Mutating a minibinder against an archaeal exosome protein

The target is an exosome protein from Candidatus Woesearchaeota: MKLAHLVRVTVFVKPEEDDVAVWQALLGLFPFDLAAQKIAVSQKTVIGFEEKKIRILTVELSRQKNINDFLAALMERLGEDGRRLLLSQAESRLDEGNHFFLRLLKPALLRGEYQLTDAGDCYHIKISVAAYPGTREQALESVKGIVGLGSGVAAASSV

Starting minibinder: MSERERRRDEDNKIYNAVFDIAEETGSVEEILRGLQPLLAKTDSESVKDFLRELLSILSEEEEEQ

Predicted starting complex, target first:
Amino acid sequence: MKLAHLVRVTVFVKPEEDDVAVWQALLGLFPFDLAAQKIAVSQKTVIGFEEKKIRILTVELSRQKNINDFLAALMERLGEDGRRLLLSQAESRLDEGNHFFLRLLKPALLRGEYQLTDAGDCYHIKISVAAYPGTREQALESVKGIVGLGSGVAAASSV
Amino acid sequence: MSERERRRDEDNKIYNAVFDIAEETGSVEEILRGLQPLLAKTDSESVKDFLRELLSILSEEEEEQ
């Protein structure tokens, strides 16, 4: 069963941040080599006043194997407590277009810790949920399936 | 629906808009034009602080420290 159509991960690099560290933590989210999969890290630099700049790093996954591998790794690394929290918040994290959002605290991820946050200093993860039919109820079931990939149960049921 | 759930839902809409604007627009002016109105759409101080931080990097200096 297809659970998601697209995954996008975005992070801002602020002027005084270590952009190599932010970049490396972004790569660390993926359980595969992005370059080997021909997936680019999209980089945009926005230059503001007094030469201050924000770099915007984005990775987009559209191939089903990469999406499934990423989601399984993400949900496993969040741990049981993180998955339980996501499920408890599923209604507030699923928008009207069936996108499911979560954010990982940037300072924590730079330390290798997967910590959900409600703040903007984060790695922003947007998951375009697959639902057939495309109702909100079915999308919430798909979210349960996505979160379940971290326990190994939902992934086993897909085949 | 609890007030905390409603607040989170509203905050998520703003954050999603911020990231969408940042990902899809090309110029400082377009990004500022998209972000500035979001400040008025939220009562969350944490969301406002995040928006103010981004705006202060991208636009004319505010009354600072």

Every structure and binding effect described here is computed rather than measured.

The template, meaning the best design so far, begins as the starting minibinder. Its Asn16, in helix 1, rests against target Phe101. True or false: serine in place of Asn16 would cost some predicted binding.

Prediction: True, binding is lost. Serine still touches Phe101, but the salt bridge between binder Arg8 and target Asp118 disappears. The shorter side chain may support this helix less well.

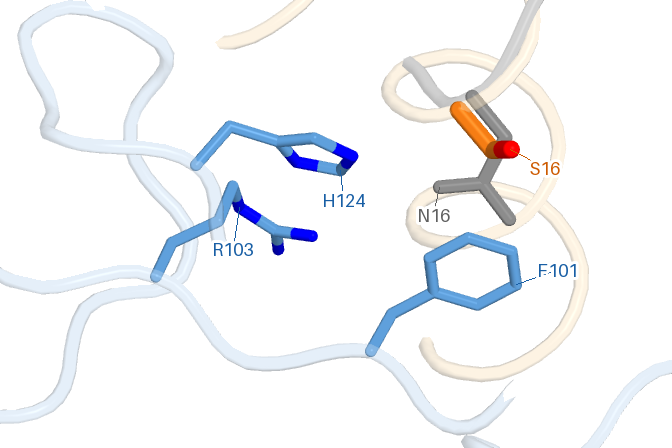
Serine in place of Asn16 near target Phe101, Arg103 and His124, with the old side chain gray, the new one orange and target residues blue. Each close-up shows one of several predicted models, with close polar atoms joined by dashes; the description keeps to bonds found in a majority of the models.

Binder Tyr15, in helix 1, lies against target Arg103, Ala119 and Gly120 and hydrogen-bonds to the Gly120 backbone. Does tryptophan in place of Tyr15 reduce predicted affinity?

Prediction: Yes, it reduces it. Tryptophan keeps those neighbors but bonds to the target's Asp118 backbone instead. Its larger ring may fit awkwardly against this loop.

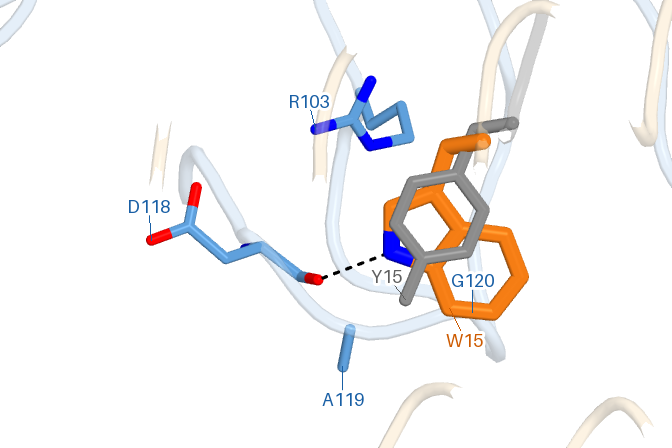
Tryptophan in place of Tyr15, with target Arg103, Asp118, Ala119 and Gly120.

Binder Glu23, in helix 1, forms a salt bridge with target Arg8 and hydrogen bonds with Thr10 and, through its backbone, Lys44. Would a candidate with arginine in place of Glu23 outcompete the template?

Prediction: Plausibly not; they look evenly matched. Arginine gives up those bonds and lies against target Arg8 and Thr58. The new packing may offset the like charges, and the salt bridge appears dispensable.

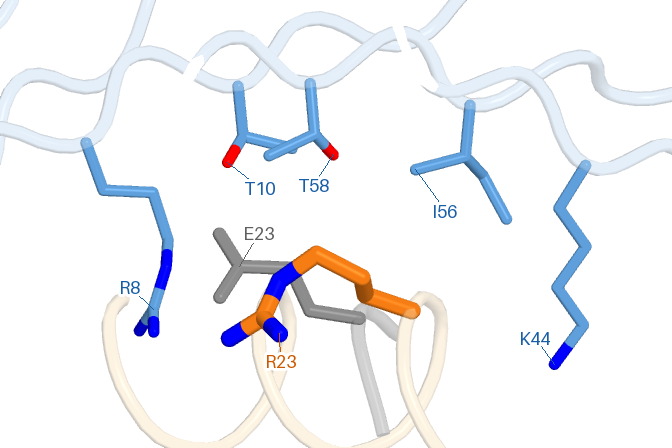
Arginine in place of Glu23, with target Arg8, Thr10 and Thr58.

Binder Glu5, early in helix 1, only grazes target Ser88 and Ser92. Is arginine in place of Glu5, together with glutamine in place of the salt-bridging Glu23, a predicted gain in affinity?

Prediction: No, affinity falls. Arg5 pairs with target Glu91 but approaches the positive Arg136, while Gln23 trades glutamate's partners for a hydrogen bond to target Thr58. Neither mutation can be blamed individually.

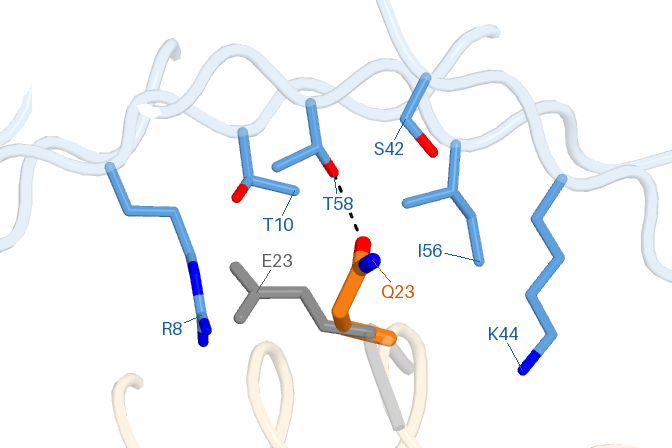
Glutamine in place of Glu23, with target Arg8, Thr10 and Thr58.

What is the verdict on methionine in place of Glu23, the binder's partner for target Arg8, Thr10 and Lys44?

Prediction: Detrimental. Methionine keeps the backbone bond to Lys44 and leans on target Ile56, but leaves Arg8 and Thr10. Since arginine is tolerated, losing the salt bridge is an incomplete explanation; this polar patch may prefer a charged side chain.

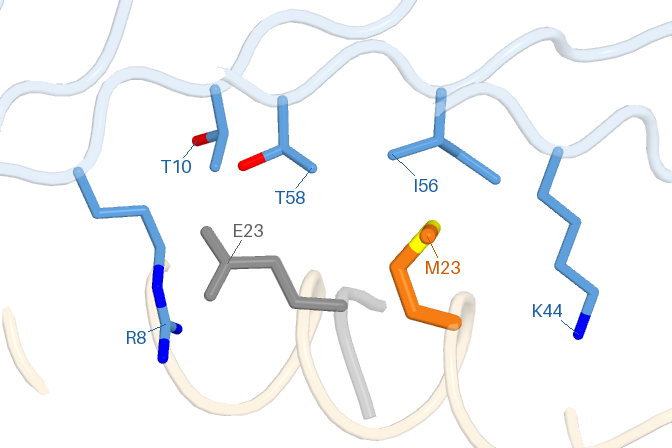
Methionine in place of Glu23, with target Arg8, Thr10, Lys44 and Ile56.

Binder Phe19, in helix 1, covers target Thr10, Phe12, Cys122 and His124. With threonine in place of Phe19, is binding expected to be tighter or looser than the template's?

Prediction: Neither; it binds about as well. Threonine retains all those neighbors except Cys122, suggesting that this stretch of target strands does not require an aromatic ring.

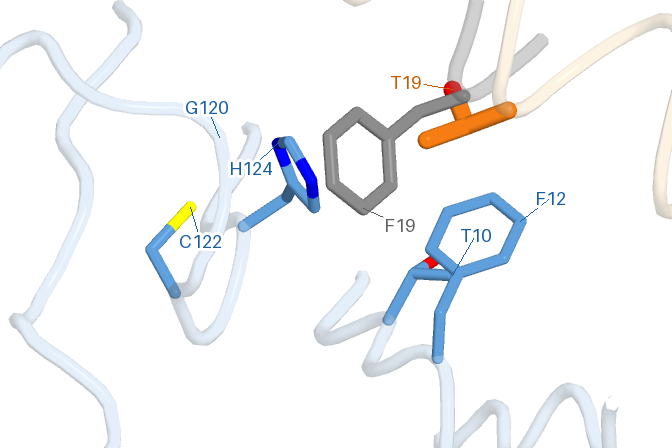
Threonine in place of Phe19, with target Thr10, Phe12, Cys122 and His124.

Binder Arg8, in helix 1, touches target Gln89 and Ser92 and pairs with Asp118 near the positive Arg93. True or false: histidine in place of Arg8, plus phenylalanine in place of the Gly120-bonded Tyr15, would cost predicted binding.

Prediction: True, binding weakens. His8 hydrogen-bonds to target Ser92 and Asp118 without a salt bridge, and Phe15 lacks the hydroxyl that bonds to Gly120. Either loss could contribute.

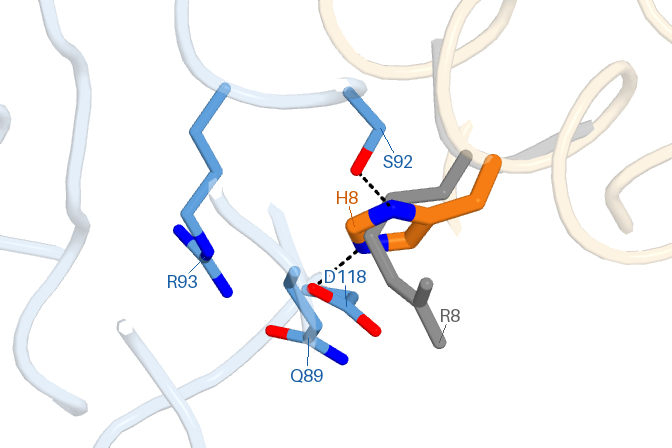
Histidine in place of Arg8, with target Gln89, Ser92, Arg93 and Asp118.

Binder Ile57, in helix 3, nestles against target Pro15 and Ile54. Does tyrosine in place of Ile57, combined with histidine in place of Phe19 over the target's strands, reduce predicted affinity?

Prediction: Yes, it does. Tyr57 adds hydrogen bonds to target Glu16 and the Phe49 backbone, and His19 adds one to Thr10 but leaves Phe12 and Cys122. Binder Val28 and Leu58 also lose target Val46. The lost nonpolar packing may outweigh the new bonds, though the mutations' effects cannot be separated.

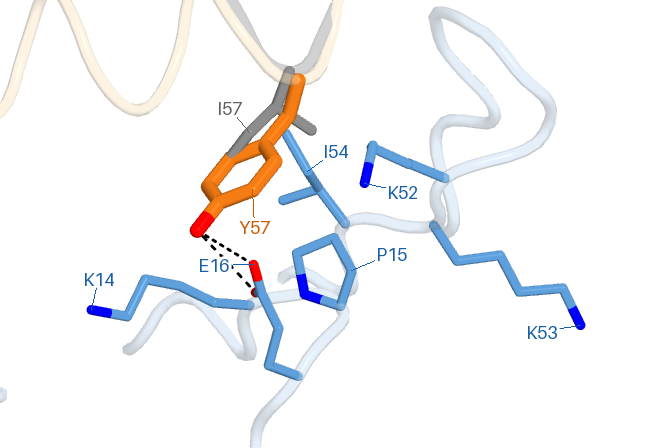
Tyrosine in place of Ile57, with target Lys14, Pro15, Glu16 and Ile54.

Binder Val28, in helix 2, touches target Val46. Would the candidate with isoleucine in place of Val28 outcompete the template?

Prediction: Probably not; the two look level. Isoleucine meets the same valine, and its extra carbon finds no new partner.

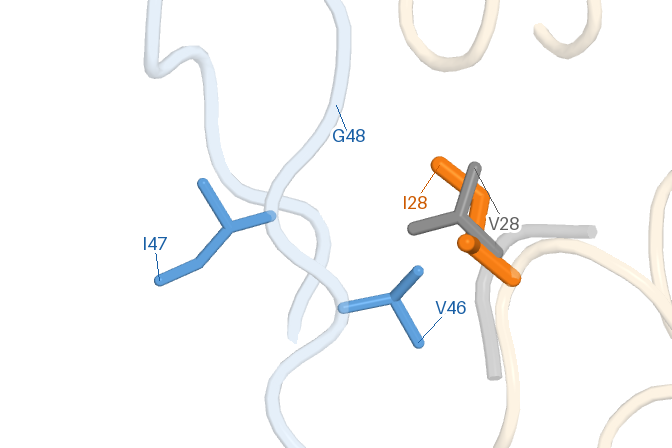
Isoleucine in place of Val28, with target Val46, Ile47 and Gly48.

Is asparagine in place of Tyr15, which spans target Arg103, Ala119 and Gly120, a predicted gain-of-affinity mutation?

Prediction: No, affinity is about unchanged. Asparagine keeps Arg103 and hydrogen-bonds to the target's Asp118 backbone, while binder Asn16 gains a bond to Arg103. Tryptophan also bonds to Asp118, so asparagine's compactness may explain why it fares better.

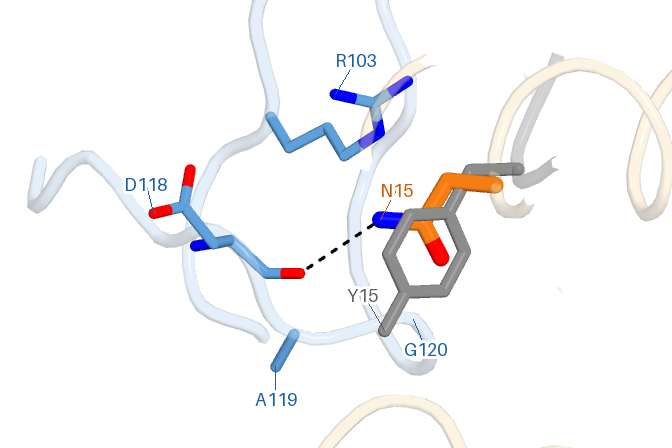
Asparagine in place of Tyr15, with target Arg103, Asp118, Ala119 and Gly120.

In helix 1, binder Asn16 touches target Phe101, and binder Asp20 pairs with target Lys126. What is the verdict on phenylalanine in place of Asn16 with tryptophan in place of Asp20?

Prediction: Severely detrimental. The complex cannot be modelled reliably, so the new contacts are unknown. Two bulky rings a helical turn apart may crowd the interface, but either could be responsible.

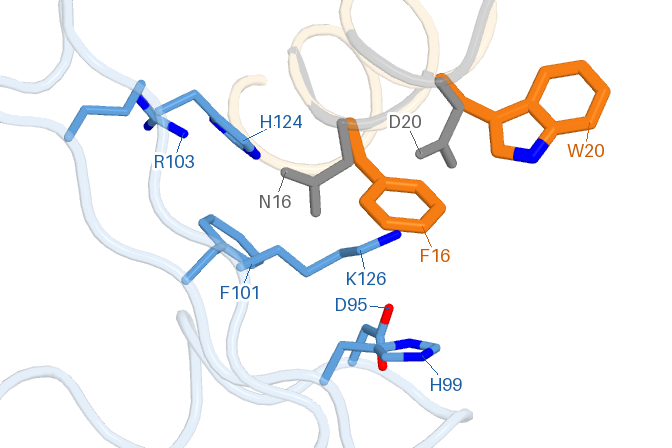
Phenylalanine in place of Asn16 and tryptophan in place of Asp20, with target Phe101, His124 and Lys126.

Binder Phe50, in helix 3, sits against target Phe12 and Gly120. Is isoleucine in place of Phe50 expected to tighten or loosen binding?

Prediction: It binds far more loosely, and no trustworthy bound arrangement emerges. A shorter, branched side chain may be unable to span the two target residues as the flat ring does.

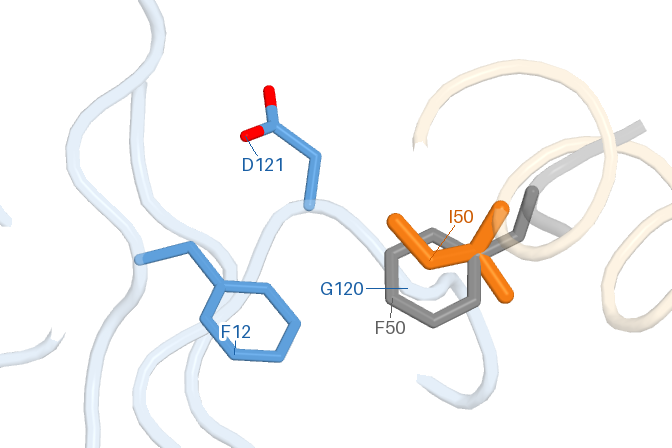
Isoleucine in place of Phe50, with target Phe12, Gly120 and Asp121.

True or false: tyrosine in place of Glu5, which just brushes target Ser88 and Ser92, would cost predicted binding.

Prediction: False; binding is retained. The ring settles against target Glu91 and Ser92 without clear benefit, perhaps because this edge remains exposed to water.

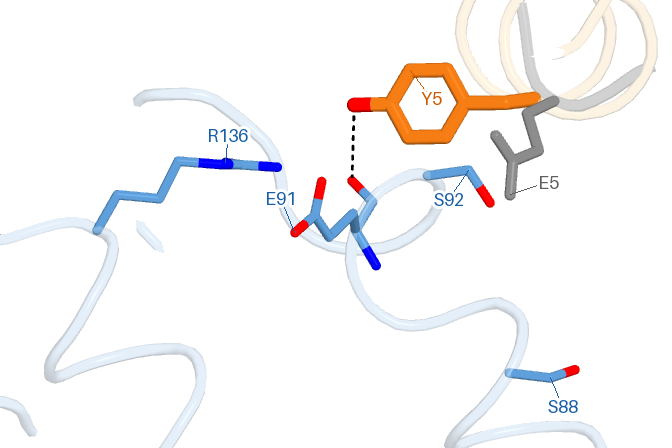
Tyrosine in place of Glu5, with target Ser88, Glu91 and Ser92.

Does phenylalanine in place of Tyr15, on its own, reduce predicted affinity, given tyrosine's contacts with target Arg103, Ala119 and Gly120?

Prediction: Yes, affinity drops. The ring keeps its neighbors but loses the hydrogen bond. Taken with tryptophan and asparagine, this suggests position 15 needs to bond to the target loop's backbone without excess bulk.

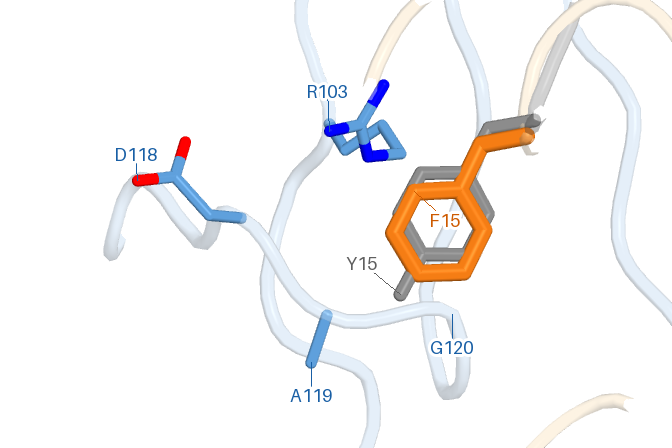
Phenylalanine in place of Tyr15, with target Arg103, Ala119 and Gly120.

Binder Ala22, in helix 1, touches only target Phe12. Would the candidate with methionine in place of Ala22 outcompete the template?

Prediction: Yes, plausibly it would. Methionine keeps Phe12, reaches target Ile54 and Ile56, and takes over Glu23's backbone bond to target Lys44. Its flexible, nonpolar chain probably fills space that alanine leaves empty. This candidate becomes the template.

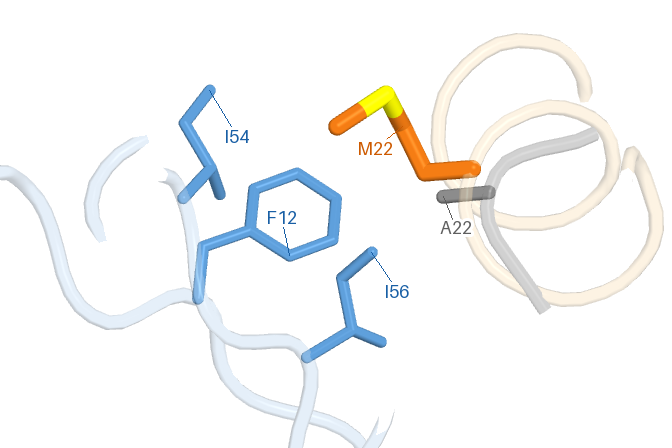
Methionine in place of Ala22, with target Phe12, Ile54 and Ile56.

In helix 1 of the new template, Asp9 touches target Ser92 and Asn16 touches target Phe101. Is alanine in place of Asp9, together with aspartate in place of Asn16, a predicted gain in affinity?

Prediction: Yes, affinity improves, and both mutations are kept. Ala9 stays against Ser92. Asp16 retains Phe101 and, despite nearby target Asp95, replaces binder Asp20 as the salt-bridge partner of target Lys126. Binder Arg8 also gains a hydrogen bond to Ser92. Better-placed charge may help, but neither mutation is tested alone.

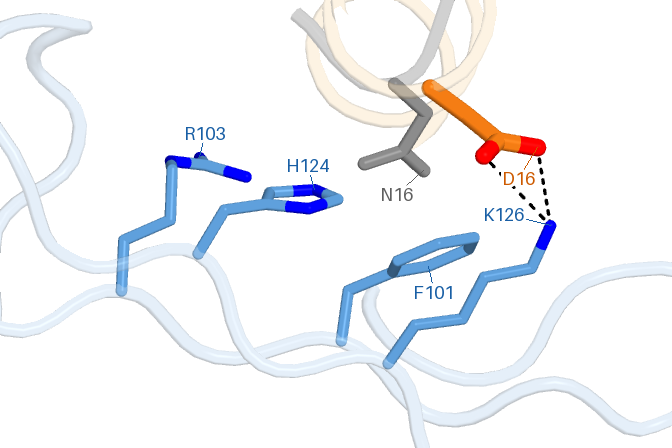
Aspartate in place of Asn16, with target Phe101, Arg103, His124 and Lys126.

The best design carries Ala9, Asp16 and Met22. It has a confidently modelled interface and is predicted to bind far better than the starting minibinder.

Final sequence: MSERERRRAEDNKIYDAVFDIMEETGSVEEILRGLQPLLAKTDSESVKDFLRELLSILSEEEEEQ

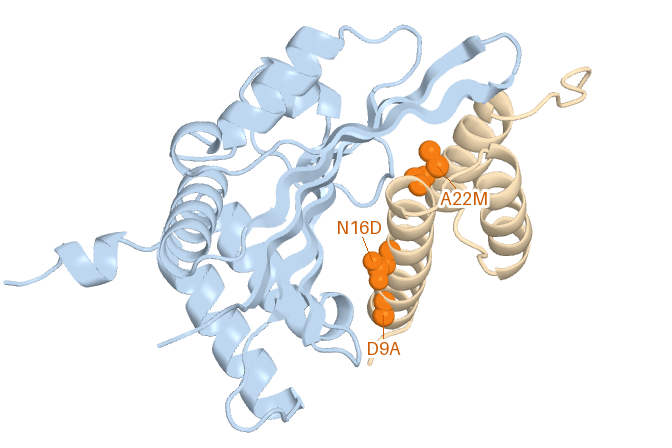
The final complex, with the target pale blue, the binder pale orange and side chains that differ from the start as orange spheres.

The predictions favor a binder that covers the target's nonpolar patch around Phe12, Val46, Ile54 and Ile56. That means an aromatic ring at binder position 50 and a long, flexible nonpolar chain at 22, with Val28, Ile31, Leu54, Ile57 and Leu58 completing the surface.

Along helix 1, they favor tyrosine or asparagine at 15 to bond with the target's Asp118–Gly120 backbone, and aspartate at 16 facing target Lys126, at least alongside alanine at 9. The best design also retains Arg8 opposite target Asp118 and Asn12 bonded to target Ser92 and Arg103. Position 23 accepts glutamate or arginine, while 5, 19 and 28 tolerate tyrosine, threonine and isoleucine, respectively.

Above all, the predictions argue against isoleucine at 50 and paired bulky rings at 16 and 20. They also disfavor phenylalanine or tryptophan at 15, serine at 16 and methionine at 23.